Target: DUF3077 domain-containing protein from unclassified Cupriavidus.

Target sequence: MPEPTRQTLAAERSGPDLYLTTRFPLETPLSVAEQKAAQLHALLRLLCEQAPGDGGPDAGDDCAQHSALSLAAELAHQTLVFSEMALRHAPQTAGIG

Starting binder sequence: SPPEIEAKWGNDGNAILTMKSKDEPVDPKELEKIAAEVMKEYGYKKAEKIKEEKNEVSIRLLR

All structures and binding outcomes described here were predicted by computation, and none was measured.

## Step 1: positions 9, 11, 40 and 41

W9Q/N11W/K40Q/E41L gave a far poorer predicted binder than the starting design, which remained the running best. Binder Trp9 had lain against target Thr22, Pro29, Met85 and His89, while binder Asn11 and Glu41 had formed backbone hydrogen bonds with target Leu18 and Gln92, respectively. The variant could not be placed reliably. Losing the large indole ring was a plausible cause, although no edit was isolated.

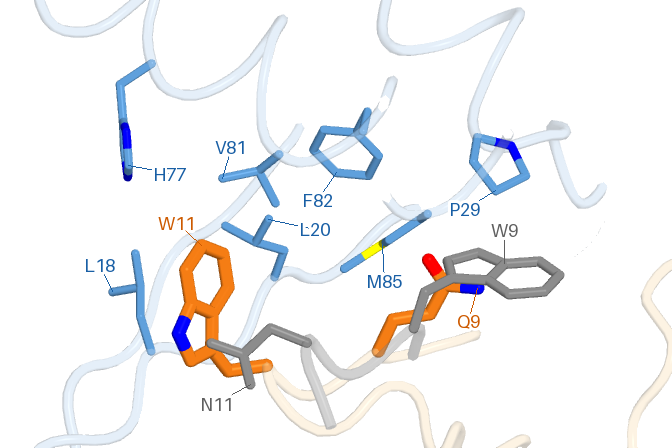
W9Q/N11W, with old side chains in gray, new ones in orange, and target Leu18, Leu20, Pro29, His77, Val81, Phe82 and Met85 in blue. Only one of the repeated predictions is pictured each time, with dashes for its possible hydrogen bonds; the description keeps to bonds found in a majority of the models.

## Step 2: positions 8 and 63

Computed binding went down sharply with K8Y/R63L, and the pair was dropped. Binder Lys8 had formed a salt bridge with target Glu12, and binder Arg63 a hydrogen bond to the target Arg88 backbone. Removing both positive side chains may explain why no dependable complex emerged.

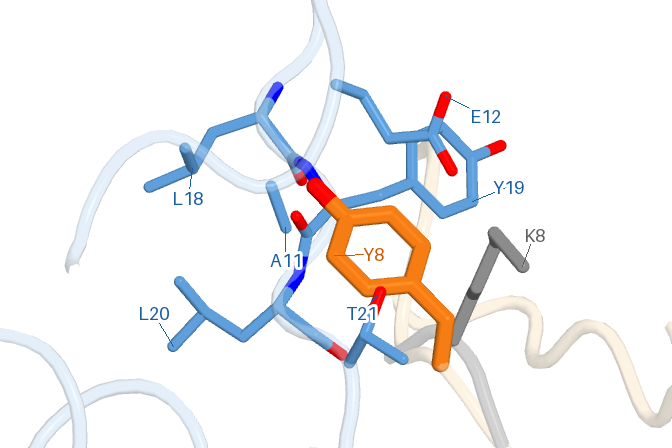
K8Y overlaid on the earlier pose, with target Glu12, Tyr19 and Thr21.

## Step 3: position 13

G13V was predicted to weaken binding and was not kept. The valine only grazed target Arg88 and His89, while binder Tyr42, Tyr44 and Arg63 lost contacts with target Ala90, His89 and Arg88, respectively. Replacing flexible glycine with a branched residue may have shifted this part of the binder.

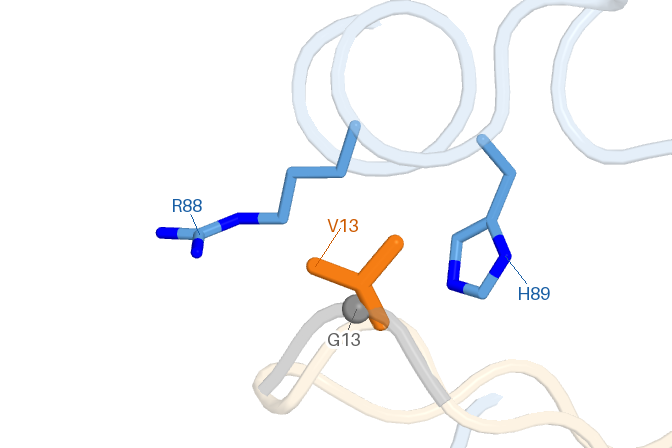
G13V with target Arg88 and His89.

## Step 4: positions 15 and 43

A15T/G43N was far inferior by the score and was discarded. Binder Ala15, in the second strand, and Gly43, in a loop, had only skimmed target His89 and Gln92, respectively. The variant's placement was uncertain, and those marginal contacts did not explain so large a loss.

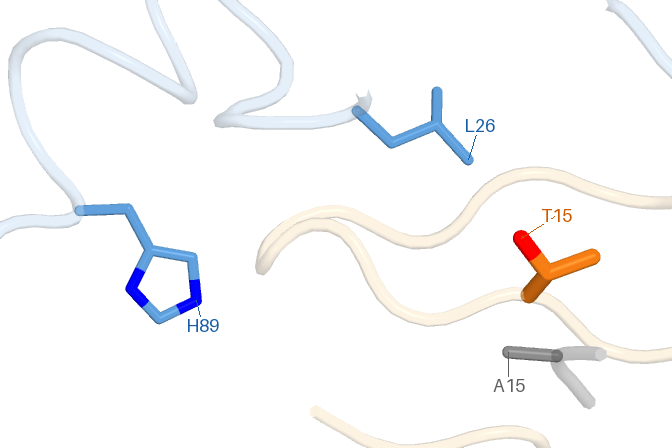
A15T with target Leu26 and His89.

## Step 5: position 20

K20R was predicted to be tolerated, with essentially no change, and the running best stood. Neither lysine nor arginine at this second-strand position held a lasting target contact, and the positive charge was preserved.

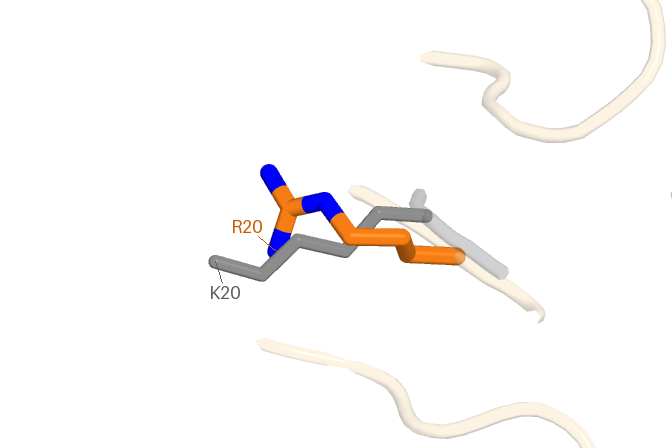
K20R, with no target residue near enough to draw.

## Step 6: positions 10 and 42

G10I/Y42Q produced a poorer predicted binder and was set aside. Binder Ile10 kept glycine's backbone hydrogen bond to target His89 and added packing against target Asp17 and Tyr19. However, binder Gln42 merely brushed target His89, Ala90 and Pro91, where tyrosine had rested, and binder Lys8 lost its salt bridge to target Glu12 and its packing against Thr21. These losses probably outweighed the added contact.

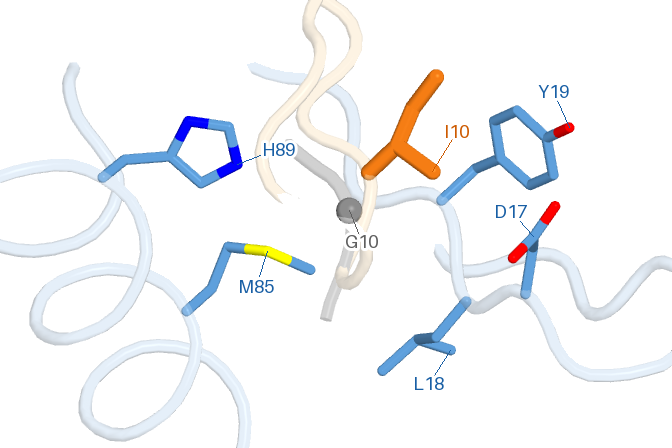
G10I with target Asp17, Tyr19 and His89.

## Step 7: position 11

N11S was predicted to strengthen binding and became the running best. In the loop after the binder's first strand, serine retained asparagine's contacts with target Leu18 and Arg88 and added a side-chain hydrogen bond to the Leu18 backbone. Binder Asp12 came against target Asp17, while binder Lys8 lost its packing with target Tyr19. A small polar side chain may have fitted this loop more comfortably.

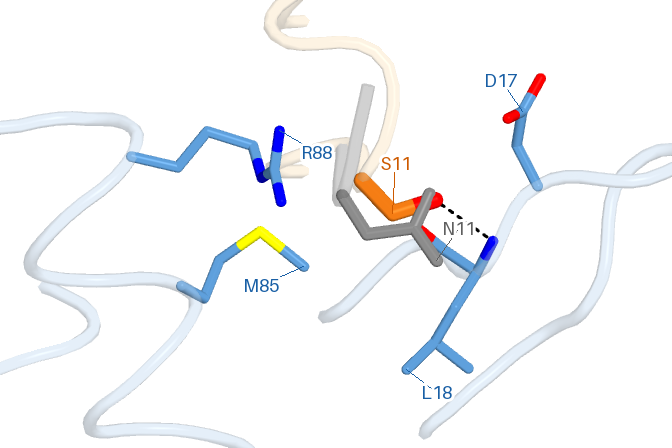
N11S with target Asp17, Leu18, Met85 and Arg88.

## Step 8: positions 16 and 34

I16L/I34P was predicted to be severely damaging and was rejected. Binder Leu16 lacked isoleucine's contact with target Tyr19. Binder Pro34 still met target Phe24, but binder Ala7 no longer packed against that ring. Proline cannot donate a backbone hydrogen bond and may have distorted the binder's helix, although either edit could have contributed.

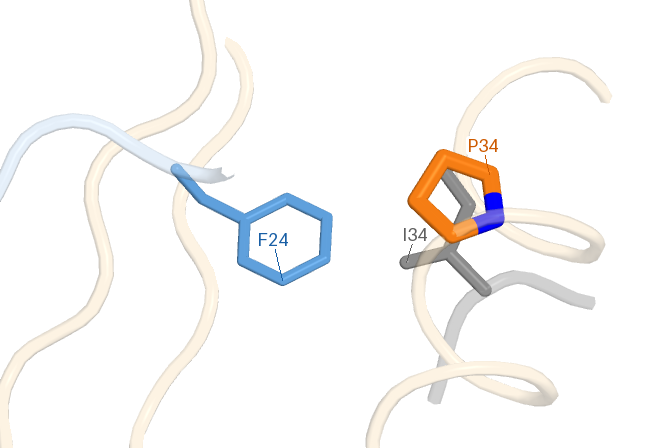
I34P with target Phe24.

## Step 9: positions 11 and 42

With S11V/Y42M, computed binding went far down, and neither edit was retained. Valine lacked the hydroxyl that had linked binder Ser11 to the target Leu18 backbone, and methionine lacked the ring that had covered target His89, Ala90 and Pro91. Either loss might explain the absence of a trustworthy bound model.

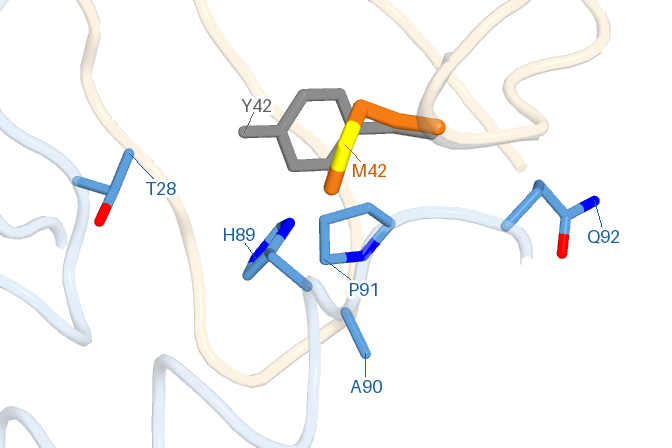
Y42M overlaid on the earlier pose, with target His89, Ala90 and Pro91.

## Step 10: position 42

Y42R alone made a much poorer predicted binder, so the running best was unchanged. No reliable binding arrangement was found. In this background, a flexible, charged arginine apparently could not replace the aromatic packing of binder Tyr42 against target His89, Ala90 and Pro91.

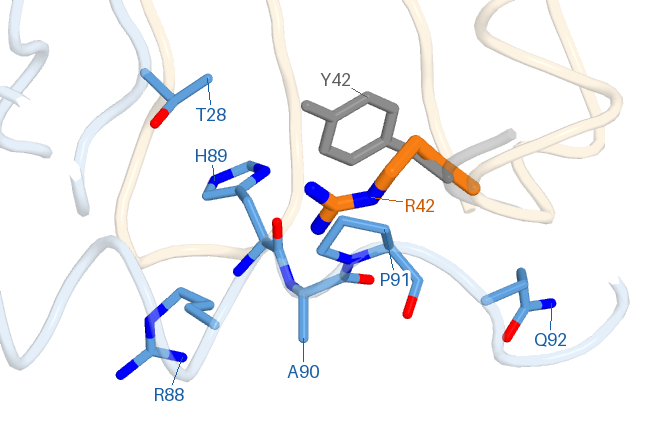
Y42R overlaid on the earlier pose, with target His89, Ala90 and Pro91.

## Step 11: positions 5, 12, 41 and 42

I5T/D12N/E41R/Y42R was superior by the score, and all four edits were carried forward. Binder Thr5 preserved the contacts with target Phe24. Binder Asn12 hydrogen-bonded to target Asp17, where aspartate had placed two negative charges close together. Binder Arg41 kept the backbone bond to target Gln92 and reached the target Ile96 backbone, while binder Arg42 bonded to the target His89 backbone and leaned on Pro91.

Relief of charge repulsion plausibly helped, but no single edit could be credited. The contrast with step 10 suggested that the effect of Y42R depended on the accompanying edits.

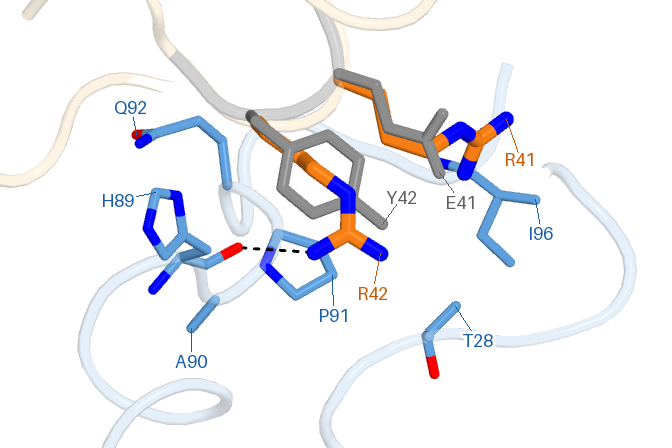
E41R/Y42R with target His89, Pro91, Gln92 and Ile96.

## Step 12: positions 10, 11, 41 and 42

G10K/S11N/R41E/R42Y was predicted to weaken binding greatly and was dropped. Binder Lys10 gained a salt bridge with target Asp17, but binder Asn12 lost its hold on that residue, suggesting competition. Reverting binder positions 41 and 42 restored tyrosine packing but removed the hydrogen bonds to the target Ile96 and His89 backbones. Binder Asn11 here matched all of serine's contacts, so the extra bond to target Leu18 was not unique to serine.

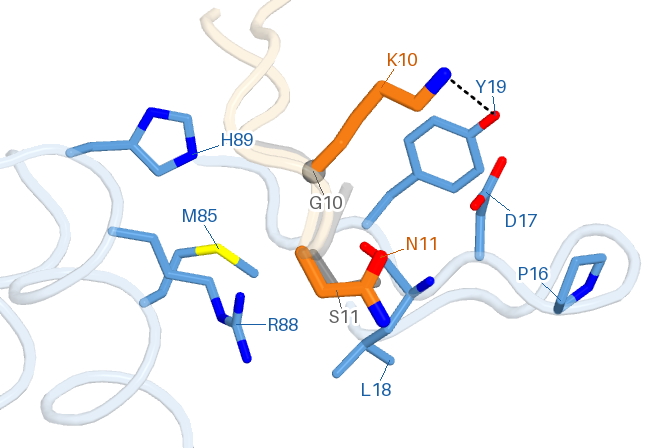
G10K/S11N with target Asp17, Leu18, Tyr19, Arg88 and His89.

## Step 13: positions 16, 41, 43 and 44

I16K/R41L/G43Q/Y44W was markedly inferior by the score and was not adopted. The edits put a charge where binder Ile16 had met target Tyr19, and removed the groups through which binder Arg41 and Tyr44 had hydrogen-bonded to target Ile96 and His89, respectively. The modelled complex was unreliable, and the individual effects could not be separated.

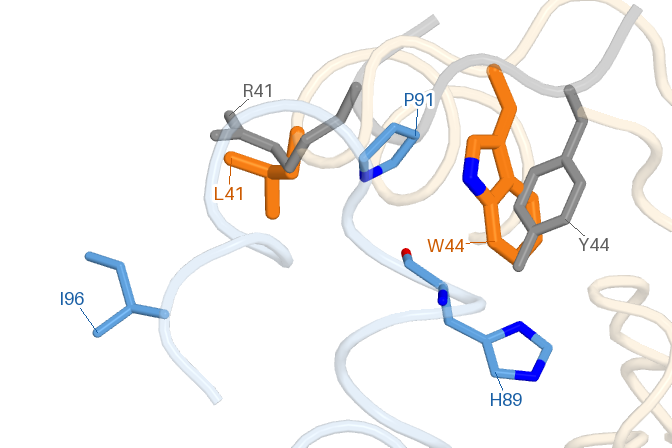
R41L/Y44W with target His89, Pro91 and Ile96.

## Step 14: position 6

E6Y left computed binding about level and was not carried forward. Tyrosine lay against target Thr21 just as glutamate had, suggesting that this contact depended on neither charge nor an aromatic ring.

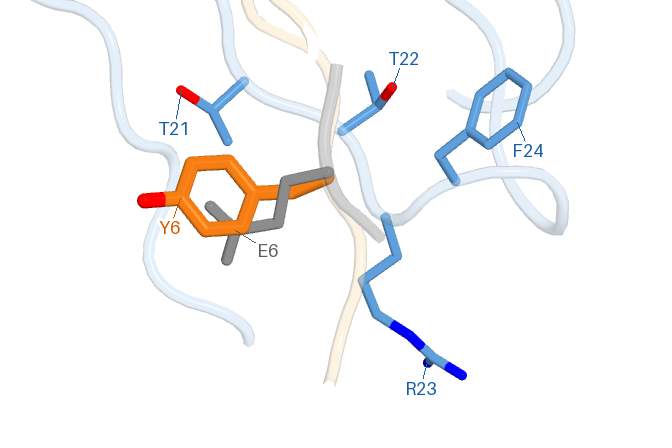
E6Y with target Thr21, Thr22, Arg23 and Phe24.

## Step 15: positions 7 and 17

A7M/L17Q was predicted to be advantageous and became the running best. Binder Met7 kept alanine's backbone pairing with target Thr22 and its packing against target Phe24. Binder Gln17, like leucine, only grazed that ring. The longer methionine may have filled the space better, but the unchanged contacts did not explain the gain, and neither edit was tested alone.

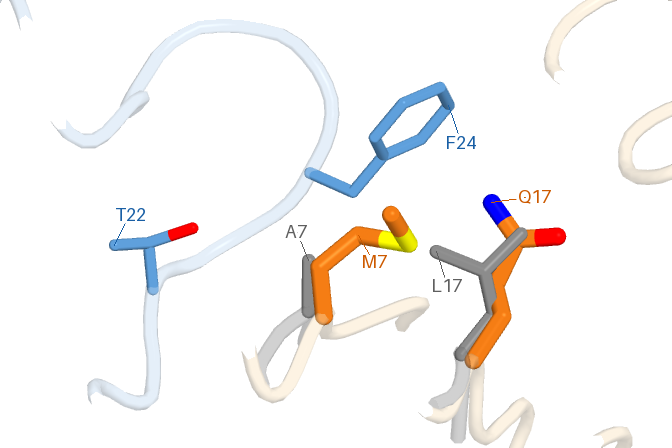
A7M/L17Q with target Thr22 and Phe24.

## Step 16: position 63

R63E sent computed binding steeply down and was rejected. Binder Arg63 had donated a hydrogen bond to the target Arg88 backbone, which a negatively charged glutamate side chain cannot do. That loss may explain why the variant had no well-defined position on the target.

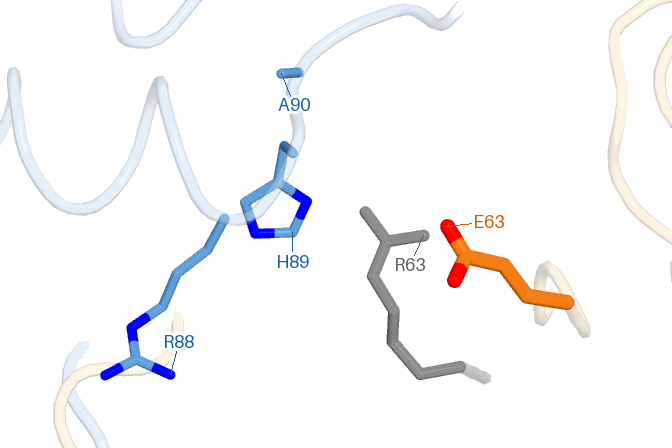
R63E overlaid on the earlier pose, with target Arg88, His89 and Ala90.

## Step 17: positions 9, 11, 14 and 42

W9P/S11D/N14T/R42Y yielded a far poorer predicted binder and was discarded. No credible complex was obtained. Proline removed both the ring of binder Trp9 and the amide hydrogen available for pairing with target Leu20, while binder Asp11 may have been repelled by target Asp17. Neither possible cause was isolated.

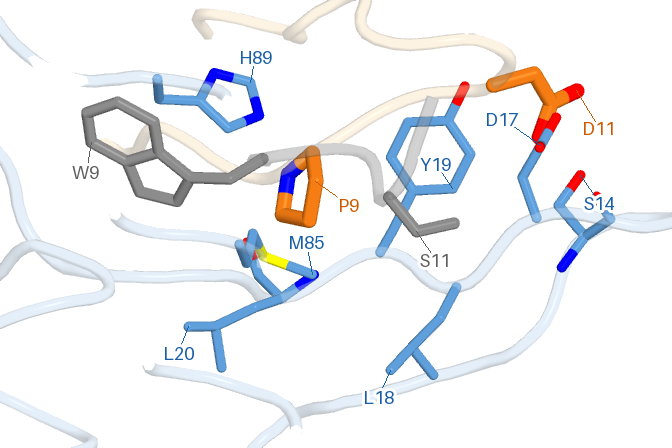
W9P/S11D overlaid on the earlier pose, with target Asp17, Leu18, Leu20, Met85 and His89.

## Step 18: positions 11, 24, 41 and 42

S11P/E24G/R41D/R42E was predicted to be highly damaging and was not kept. Its binding geometry was unresolved. Proline probably disrupted the hydrogen bonds that binder Ser11 had made with target Leu18, and the acidic residues may have been poor substitutes for the arginines around target His89 and Pro91. Binder Glu24 had made no persistent target contact.

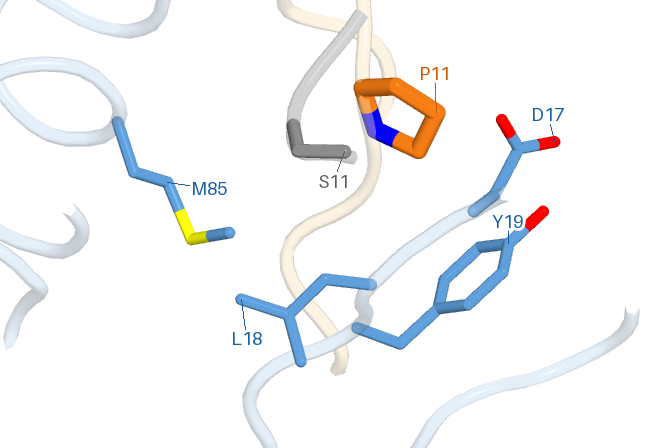
S11P with target Asp17, Leu18, Tyr19 and Met85.

## Final design and target preferences

The overall best design came from step 15 and carried I5T/A7M/N11S/D12N/L17Q/E41R/Y42R. It was a far better predicted binder than the start, with a confidently modelled interface.

Final binder sequence: SPPETEMKWGSNGNAIQTMKSKDEPVDPKELEKIAAEVMKRRGYKKAEKIKEEKNEVSIRLLR

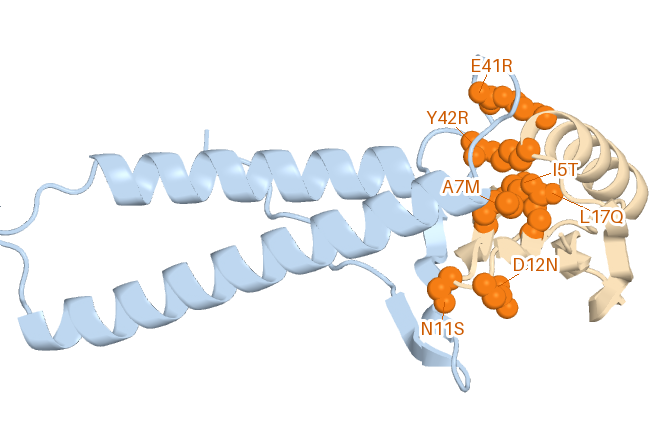
The final complex, with the target in pale blue, the binder in pale orange and side chains differing from the start as orange spheres.

The predictions favored a binder whose backbone at positions 5, 7, 9 and 11 paired with target Phe24, Thr22, Leu20 and Leu18. Along this stretch, they favored lysine at 8 facing target Glu12, tryptophan at 9 reaching target Pro29, Met85 and His89, glycine at 10, small polar serine at 11, and neutral asparagine at 12 beside target Asp17. Binder Thr5, Met7, Ile34 and Val38 supplied packing around target Phe24.

Against target residues 88 to 92, the preferred binder residues were the hydrogen-bond donors Arg41, Arg42, Tyr44 and Arg63, although Arg42 was favored only alongside the other edits of step 11. Binder positions 6 and 20 tolerated the edits tried.

The predictions disfavored valine at binder position 13 and glutamate at 63. Less certainly, because the edits came in combination, they argued against replacing binder Lys8, Trp9, Ile16 or Gly43, and against proline at binder positions 9, 11 or 34.